# Sequence changes in a minibinder against a BamE domain protein

The target is an outer membrane protein assembly factor BamE domain-containing protein from Burkholderiaceae.

Target sequence: MRKQFLTVLTACAVGVLAAGCDDQKVADAVNAIKPDPMAFGNLQPGVSTTEDVLRQAGKPEMVRQGEDGSQRFEYPRGPYGTSTYMLDFGPDGRLVSITQALTAANIAKVVPGMSKDDVRQLLGKPTEVAQYALSHEEVWSWHWAEGGVSGDAMFNAHFSPDGTVSRTSRSEAPGREKP

Starting binder sequence: DEYSFYVWLDKNGDLIIEPEDGGYPPDVSSGSKPALFTIESSEYLDELQSEEFIEKLKEFAKEN

Backbone model:
């Protein structure tokens, strides 16, 4: 088993690109560490198009197409990052906004009774989905900057078998992974 | 080279596209059932911008 350099992945990822490591693992590591503003830095609301965004940021992890022709592209940065960026486009295909979904304000909106669709629309695709047979729960988790600069955590939404939020919880942020 | 993704209509009628390479199939409880669509990987980003392709995906999702 190769050792993993969690805090030095930035330097390792750069060196890995030059050294010919597994292309997919290198790409994933590079994307996890690049600053989100740099990925979207040349984009201008009212001017930039879906084509511009796809060229600069690549495949979105989720696309929502409204019946009016509006669109949303989602760019999550988990499990290593603490952001999910939502890019909204009007019916004319022009960028309206770039927003961060994983905020204290949005997380506070997740309450018992919400559907999976509502939670996904609010926070985006979860970083993890787990099934717990003993409790009959499905748990969705997001890595987010709970303390901002001072800390992060996992936010967990617990779904009952009927597909609605039963409760929420907090767990430890992913640290250095066990093998 | 093939690229697969899930498509469905949510409870509001919006078309949702979620690439399969992002992990497990979606498990959502409302709207239409997610269905797997496959395309040549080199075509995906261009087709995502095509109105004709989007309408094809909507019809595909409705058949689910």
């Amino acid at each position: 088993m190769r050792k993993q350099f969690l805090t030095v992945l930035t330097a390792c990822a750069v060196g890995v690109l030059a050294a010919g490591c597994d292309d997919q693992k290198v790409a994933d590591a590079v994307n996890a560490i690049k600053p989100d503003p740099m990925a979207f830095g040349n984009l201008q609301p009212g001017v930039s198009t879906t084509e511009d965004v796809l060229r600069q940021a690549g495949k979105p992890e989720m696309v929502r197409q409204g019946e009016d022709g509006s669109q949303r592209f989602e760019y999550p940065r988990g499990p290593y990052g603490t952001s999910t960026y939502m890019l909204d486009f009007g019916p004319d295909g022009r960028l309206v906004s770039i927003t961060q979904a994983l905020t204290a304000a949005n997380i506070a909106k997740v309450v018992p009774g919400m559907s999976k669709d509502d939670v996904r629309q609010l926070l985006g695709k979860p970083t993890e989905v787990a099934q717990y047979a003993l409790s009959h729960e499905e748990v969705w988790s997001w890595h987010w900057a709970e303390g901002g600069v001072s800390g992060d955590a996992m936010f967990n939404a617990h779904f009952s078998p009927d597909g609605t939020v039963s409760r929420t919880s907090r767990s430890e942020a992913p640290g250095r992974e066990k093998p | 080279d093939e690229y697969s993704f899930y498509v469905w209509l949510d409870k509001n009628g919006d078309l949702i596209i979620e690439p399969e390479d992002g992990g497990y199939p979606p498990d959502v409880s409302s709207g239409s059932k997610p269905a797997l669509f496959t395309i040549e990987s080199s075509e995906y980003l261009d087709e995502l911008q095509s109105e004709e392709f989007i309408e094809k995906l909507k019809e595909f999702a409705k058949e689910n």

All structures and outcomes described here are computed from models of the binding interface, not measured.

## Round 1: P19K and L45D

The changes P19K and L45D are made together in the starting design, and the modelled interface deteriorates sharply. Originally, P19 in the binder's second strand rests against target E61, and L45 in its first helix lies against target K59. Both nonpolar side chains become charged, and the variant cannot be placed reliably on the target. Neither change can be blamed individually, and the starting design is kept.

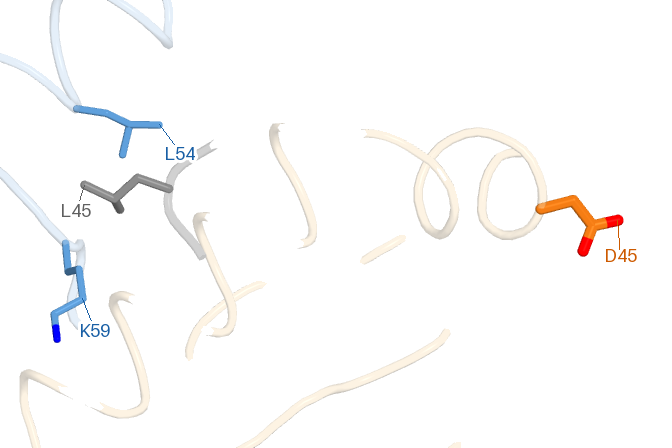
L45D is overlaid on the earlier pose near target L54 and K59, with the old side chain in gray, the new one in orange and target residues in blue. Dashes in these pictures mark polar contacts in a single prediction; some don't hold up in repeat predictions, and the text doesn't count them.

## Round 2: Y3V and D10N

With Y3V and D10N in the binder's first strand, predicted affinity is much lower than for the starting design. Binder Y3 ordinarily leans on target K59, while D10 forms a salt bridge with target R64. Valine has less reach than tyrosine and asparagine lacks aspartate's charge, so either contact could suffer, but the variant's placement is too uncertain to tell.

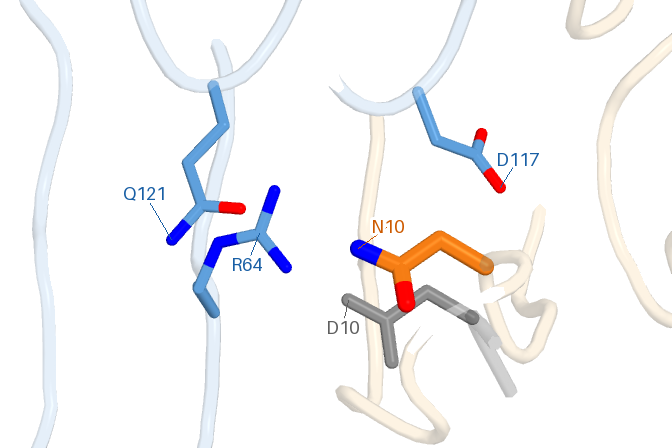
D10N is superimposed on the earlier pose beside target R64, D117 and Q121.

## Round 3: D27S

The single change D27S greatly underperforms the starting design in silico. In a binder loop, D27 pairs with the positive charge of target K116 but also sits near the negative charge of target E138. Serine removes both the attraction and the likely repulsion. No dependable binding arrangement emerges to explain the loss, and the variant is set aside.

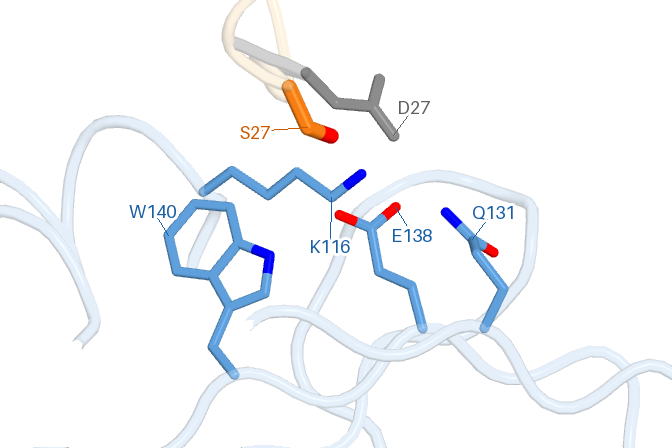
D27S is overlaid on the earlier pose among target K116, Q131, E138 and W140.

## Round 4: L15D and V28Y

When L15D is combined with V28Y, the modelled interface deteriorates severely. In the starting binder, L15 of the second strand lies against target Q65 and shares a backbone hydrogen bond with it, while loop residue V28 only grazes target K116, D117 and R120. Aspartate is a poor strand former and tyrosine adds bulk, but without a trustworthy model of the complex, these remain only possible causes.

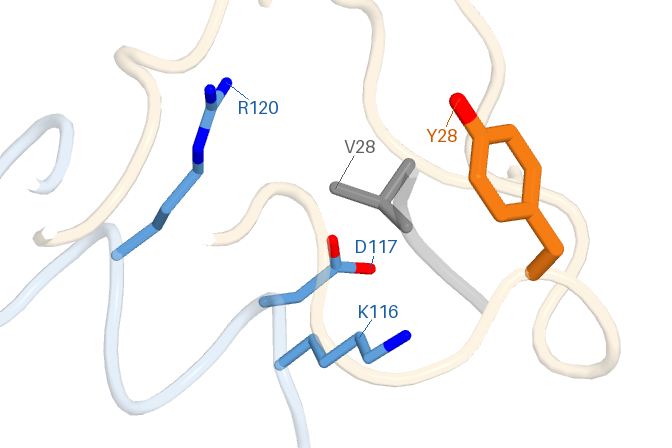
V28Y is placed on the earlier pose next to target K116, D117 and R120.

## Round 5: V28I and L48F

Pairing V28I with L48F gives far lower predicted affinity than the starting design. Binder V28 is peripheral, whereas L48, in the first helix, nestles against target P60 and V63. Both replacements are hydrophobic but larger. A rigid phenyl ring may fit poorly where leucine sits, although the new contacts are uncertain and the two effects cannot be separated.

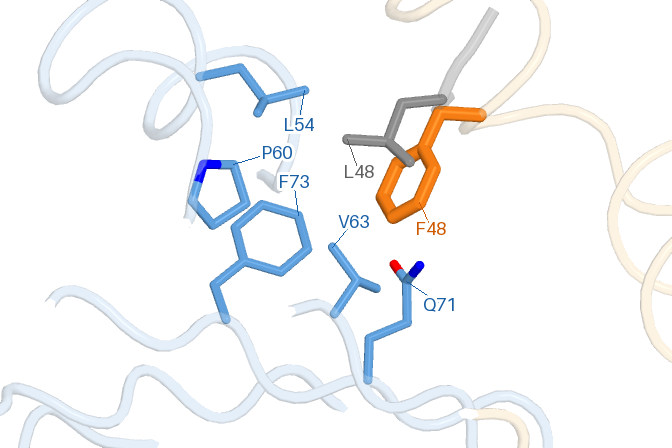
L48F is shown with target L54, P60, V63, Q71 and F73.

## Round 6: S30R and G31R

The neighbouring loop changes S30R and G31R underperform in silico by a wide margin. Before the changes, binder S30 hydrogen-bonds to target D117, and binder G31 just reaches the same residue. Arginines might seem suited to this acidic neighbour, yet the variant finds no convincing position, perhaps because of their bulk or the loss of glycine's flexibility. The starting design remains the best design so far.

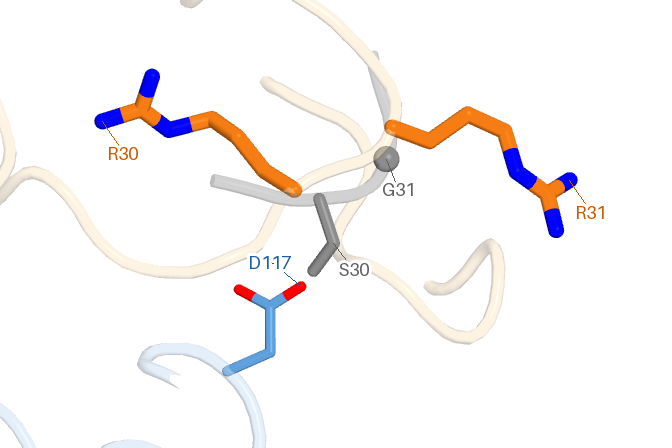
S30R and G31R are overlaid on the earlier pose beside target D117.

## Round 7: G13D and D27S

D27S returns alongside G13D, and the modelled interface improves greatly. Binder S27 gives up the salt bridge to target K116 but hydrogen-bonds to both K116 and E138, makes a backbone hydrogen bond with target R120 and rests against target W140. A small, neutral hydroxyl group plausibly suits this site of mixed charge. Elsewhere, binder W8 meets target R120, and binder D10 and K11 engage target D117, although binder E18 loses its salt bridge to R120.

Only G13D distinguishes this variant from that of round 3, so it makes the difference when S27 is present. Its contacts do not explain why: binder D13, in the second strand, presses against the similarly charged target E67, which glycine scarcely reaches. Both changes are carried forward.

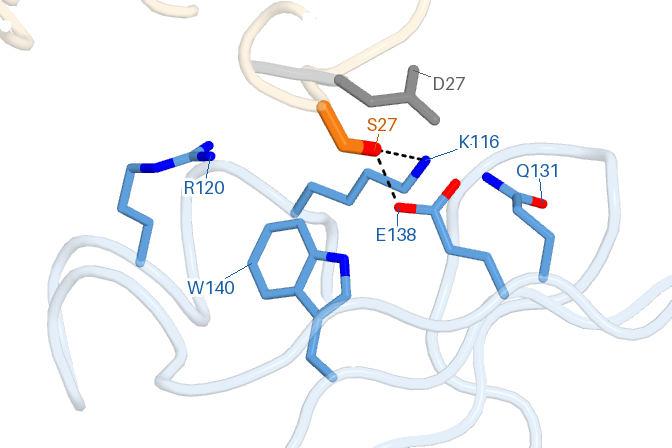
D27S is shown among target K116, R120, Q131, E138 and W140.

## Round 8: L45D and E51P

Adding L45D and E51P to the binder yields higher predicted affinity than the round 7 design. Binder L45 lies against target L54 and K59, and its replacement forms a salt bridge with that lysine. Binder position 51, in the second helix, has no persistent target contact before or after. Binder E18 regains its salt bridge to target R120 and binder L48 reaches target L54, while binder D21 loses a salt bridge to target K125.

The new charge pair is a plausible contributor, though an indirect effect of proline cannot be excluded, and round 1 shows that L45D is no guarantee. Both changes are retained.

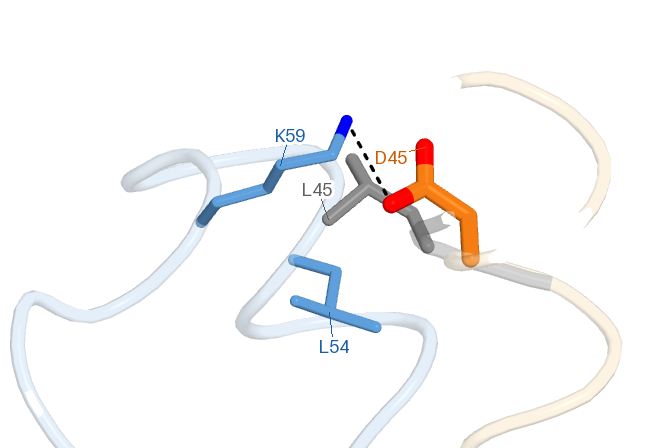
L45D is shown beside target L54 and K59.

## Round 9: Y3D and I16V

A variant carrying Y3D and I16V strongly underperforms the best design so far in silico. Binder Y3 normally contacts target K59, and I16 of the second strand lies across target M62 and R64. Both replacements offer less packing surface, which may be why no reliable complex is predicted. Both tested replacements of Y3 remove its ring, but each comes with another change.

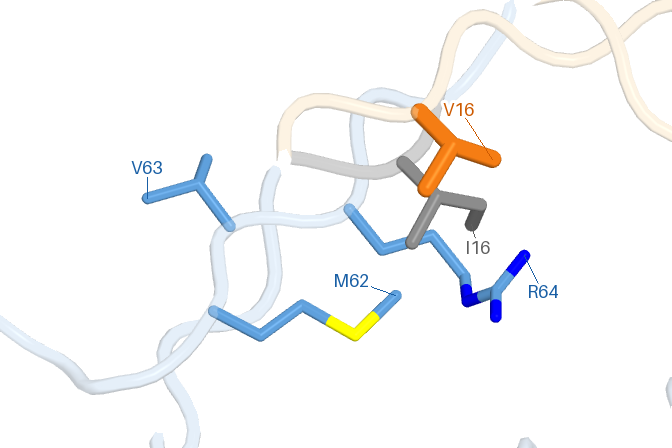
I16V is shown with target M62, V63 and R64.

## Round 10: P19K

Introduced alone, P19K outperforms the round 8 design in silico. Binder K19 keeps proline's contact with target E61 and adds a hydrogen bond between their backbones. Proline lacks an amide hydrogen and restricts backbone geometry, so replacing it probably lets the strand pairing extend. Binder S41 gains a backbone hydrogen bond with target K59, binder D21 recovers its salt bridge to target K125, and target M62 now contacts binder E18 instead of I16.

The change is carried forward. The best design so far thus contains both changes from round 1, suggesting that their value depends on the surrounding sequence.

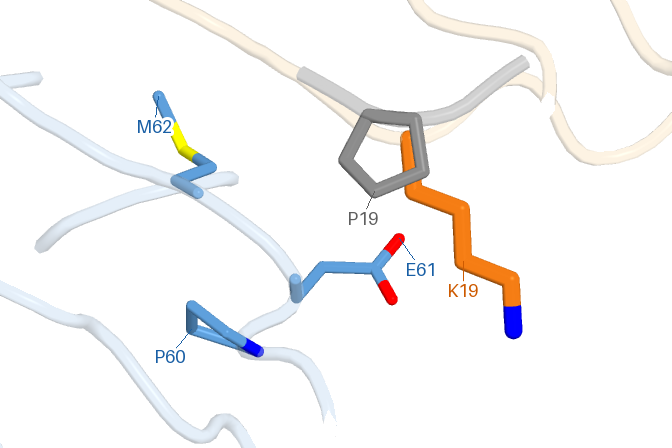
P19K is shown alongside target P60, E61 and M62.

## Round 11: E18N and L48H

With E18N and L48H, predicted affinity falls far below that of the round 10 design. Binder E18 forms salt bridges with target R120 and K125, and binder L48 sits against the hydrophobic target residues L54 and V63. The variant removes a complementary charge and puts a polar ring at a nonpolar patch. Either could be costly, but its bound arrangement is unresolved.

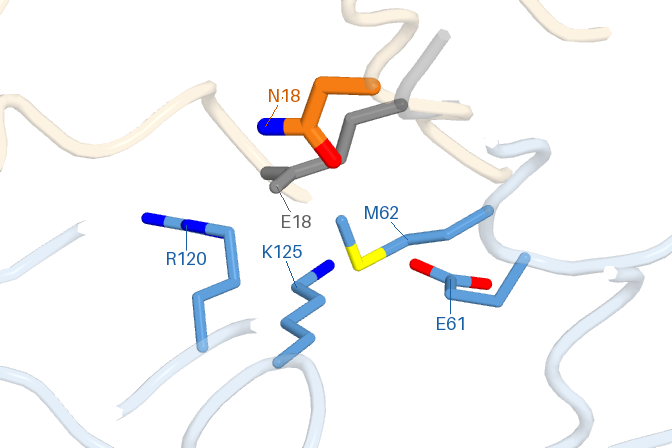
E18N is superimposed on the earlier pose near target E61, M62, R120 and K125.

## Round 12: K11H and V28Y

After the loop changes K11H and V28Y, the modelled interface deteriorates. Binder H11 preserves the backbone hydrogen bond and packing with target D117 but loses lysine's salt bridge to target D118. Binder Y28 reaches target R120 and W140, where valine only brushes target K116, and binder S30 gains a hydrogen bond to D117. The lost charge pair may outweigh these additions, or tyrosine may carry its own cost. Neither change is kept.

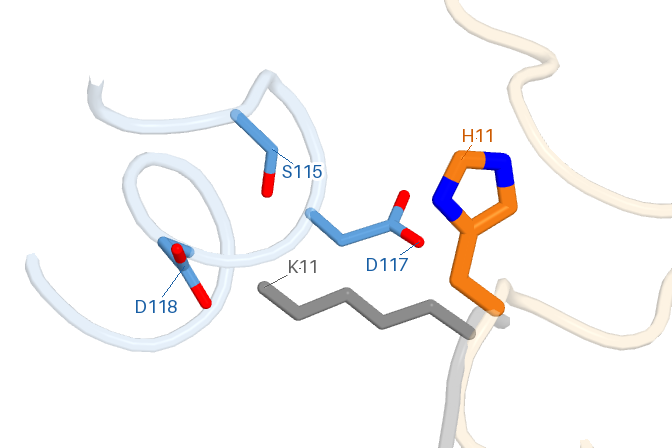
K11H is shown with target S115, D117 and D118.

## Round 13: P26L and Y44P

The combination of P26L and Y44P heavily underperforms the best design so far in silico. Binder loop residue 26 trades a glancing contact with target R120 for packing against target V129, while P44 keeps little of tyrosine's contact with target K59. Despite some gains elsewhere, binder W8, D10 and I17 lose their packing against target R120, D117 and V63, respectively. Proline may distort the first helix and shift the binder, though P26L could also contribute.

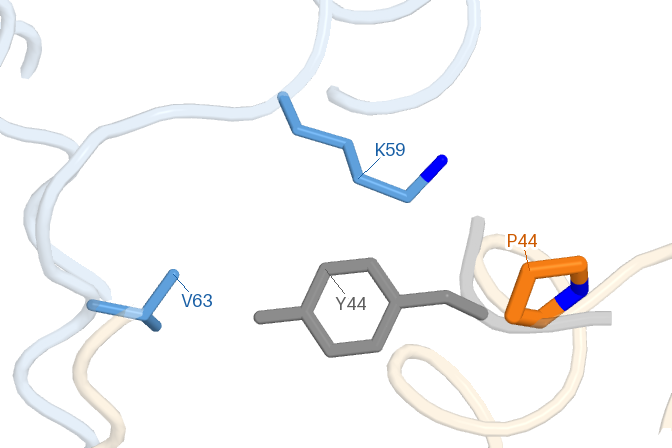
Y44P is shown near target K59 and V63.

## Round 14: L15M and S29P

L15M together with S29P lowers predicted affinity relative to the round 10 design. Binder M15 maintains the backbone hydrogen bond with target Q65 and adds packing against it. In the binder loop, P29 lies against target K116 and D117 but lacks serine's hydrogen bond to D117. Target L54 also exchanges binder D45 for Q49 as a neighbour. The added packing may not repay the lost hydrogen bond, but neither change is tested alone.

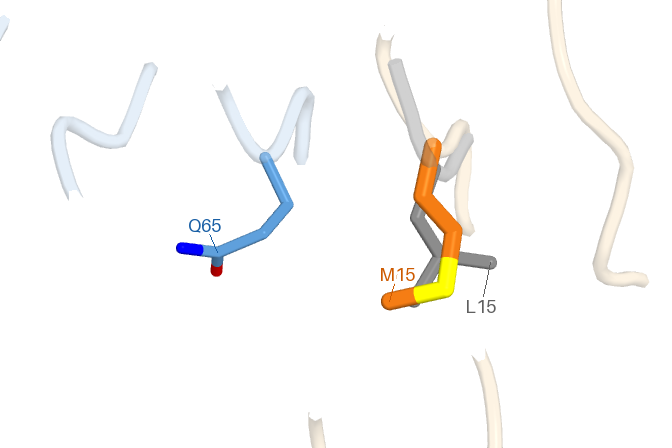
L15M is shown beside target Q65.

## Round 15: I17R

On its own, I17R underperforms the best design so far in silico. Like isoleucine, arginine in the binder's second strand contacts target V63 and pairs with its backbone. The differences appear farther away: binder D10 and K11 lose contacts with target D117, while binder S29 and S30 gain hydrogen bonds to the target. A branched hydrophobic residue probably suits V63 better than a charged one, though the local contacts do not explain the decline.

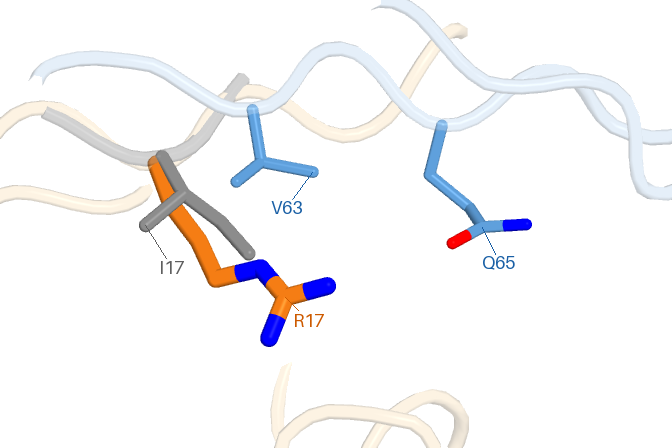
I17R is shown with target V63 and Q65.

## Round 16: D14W and I17W

When D14W and I17W enter the second strand, the modelled interface deteriorates drastically. Binder D14 ordinarily forms a salt bridge with target R64, and binder I17 pairs with target V63. Tryptophan cannot replace that charge, and the large rings may crowd the paired strands, although the prediction offers no credible placement to confirm this. The variant is discarded.

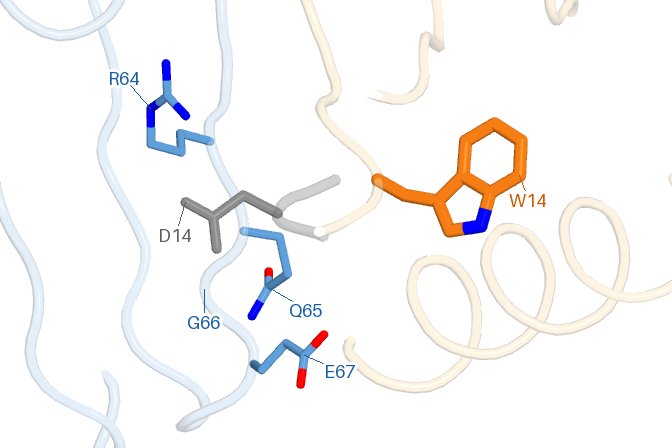
D14W is overlaid on the earlier pose beside target R64, Q65, G66 and E67.

## The best design and what the target favors

The best design overall comes from round 10 and carries G13D, P19K, D27S, L45D and E51P. Its interface is modelled with confidence, and its predicted affinity is much higher than that of the starting design.

Final binder sequence: DEYSFYVWLDKNDDLIIEKEDGGYPPSVSSGSKPALFTIESSEYDDELQSPEFIEKLKEFAKEN

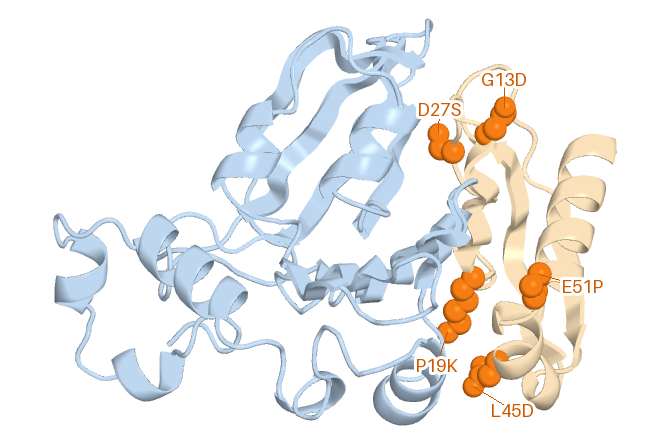
The whole final complex shows the target in pale blue and the binder in pale orange, with side chains that differ from the start as orange spheres.

The predictions favor a binder strand whose backbone pairs through L15, I17 and K19 with target Q65, V63 and E61. Isoleucine is preferred to arginine at position 17 and, in the improved background, lysine to proline at 19. Complementary charges surround this strand: binder D10 and D14 face target R64, binder E18 faces target R120 and K125, binder K11 faces target D118, and binder D45 faces target K59.

The favored design also keeps aromatic Y3 and Y44 against target K59, and aliphatic L48 against target L54 and V63. Its loop offers small hydrogen-bonding side chains at 27 and 29, with S27 favored only in designs that also carry D13.

Although most of the evidence comes from paired changes, the predictions argue against removing the charges at binder positions 10, 11, 14 and 18, adding bulk at 17, 28, 30, 31 or 48, and placing proline at 44. They favor continuous strand pairing and matched side-chain chemistry over extra contact alone.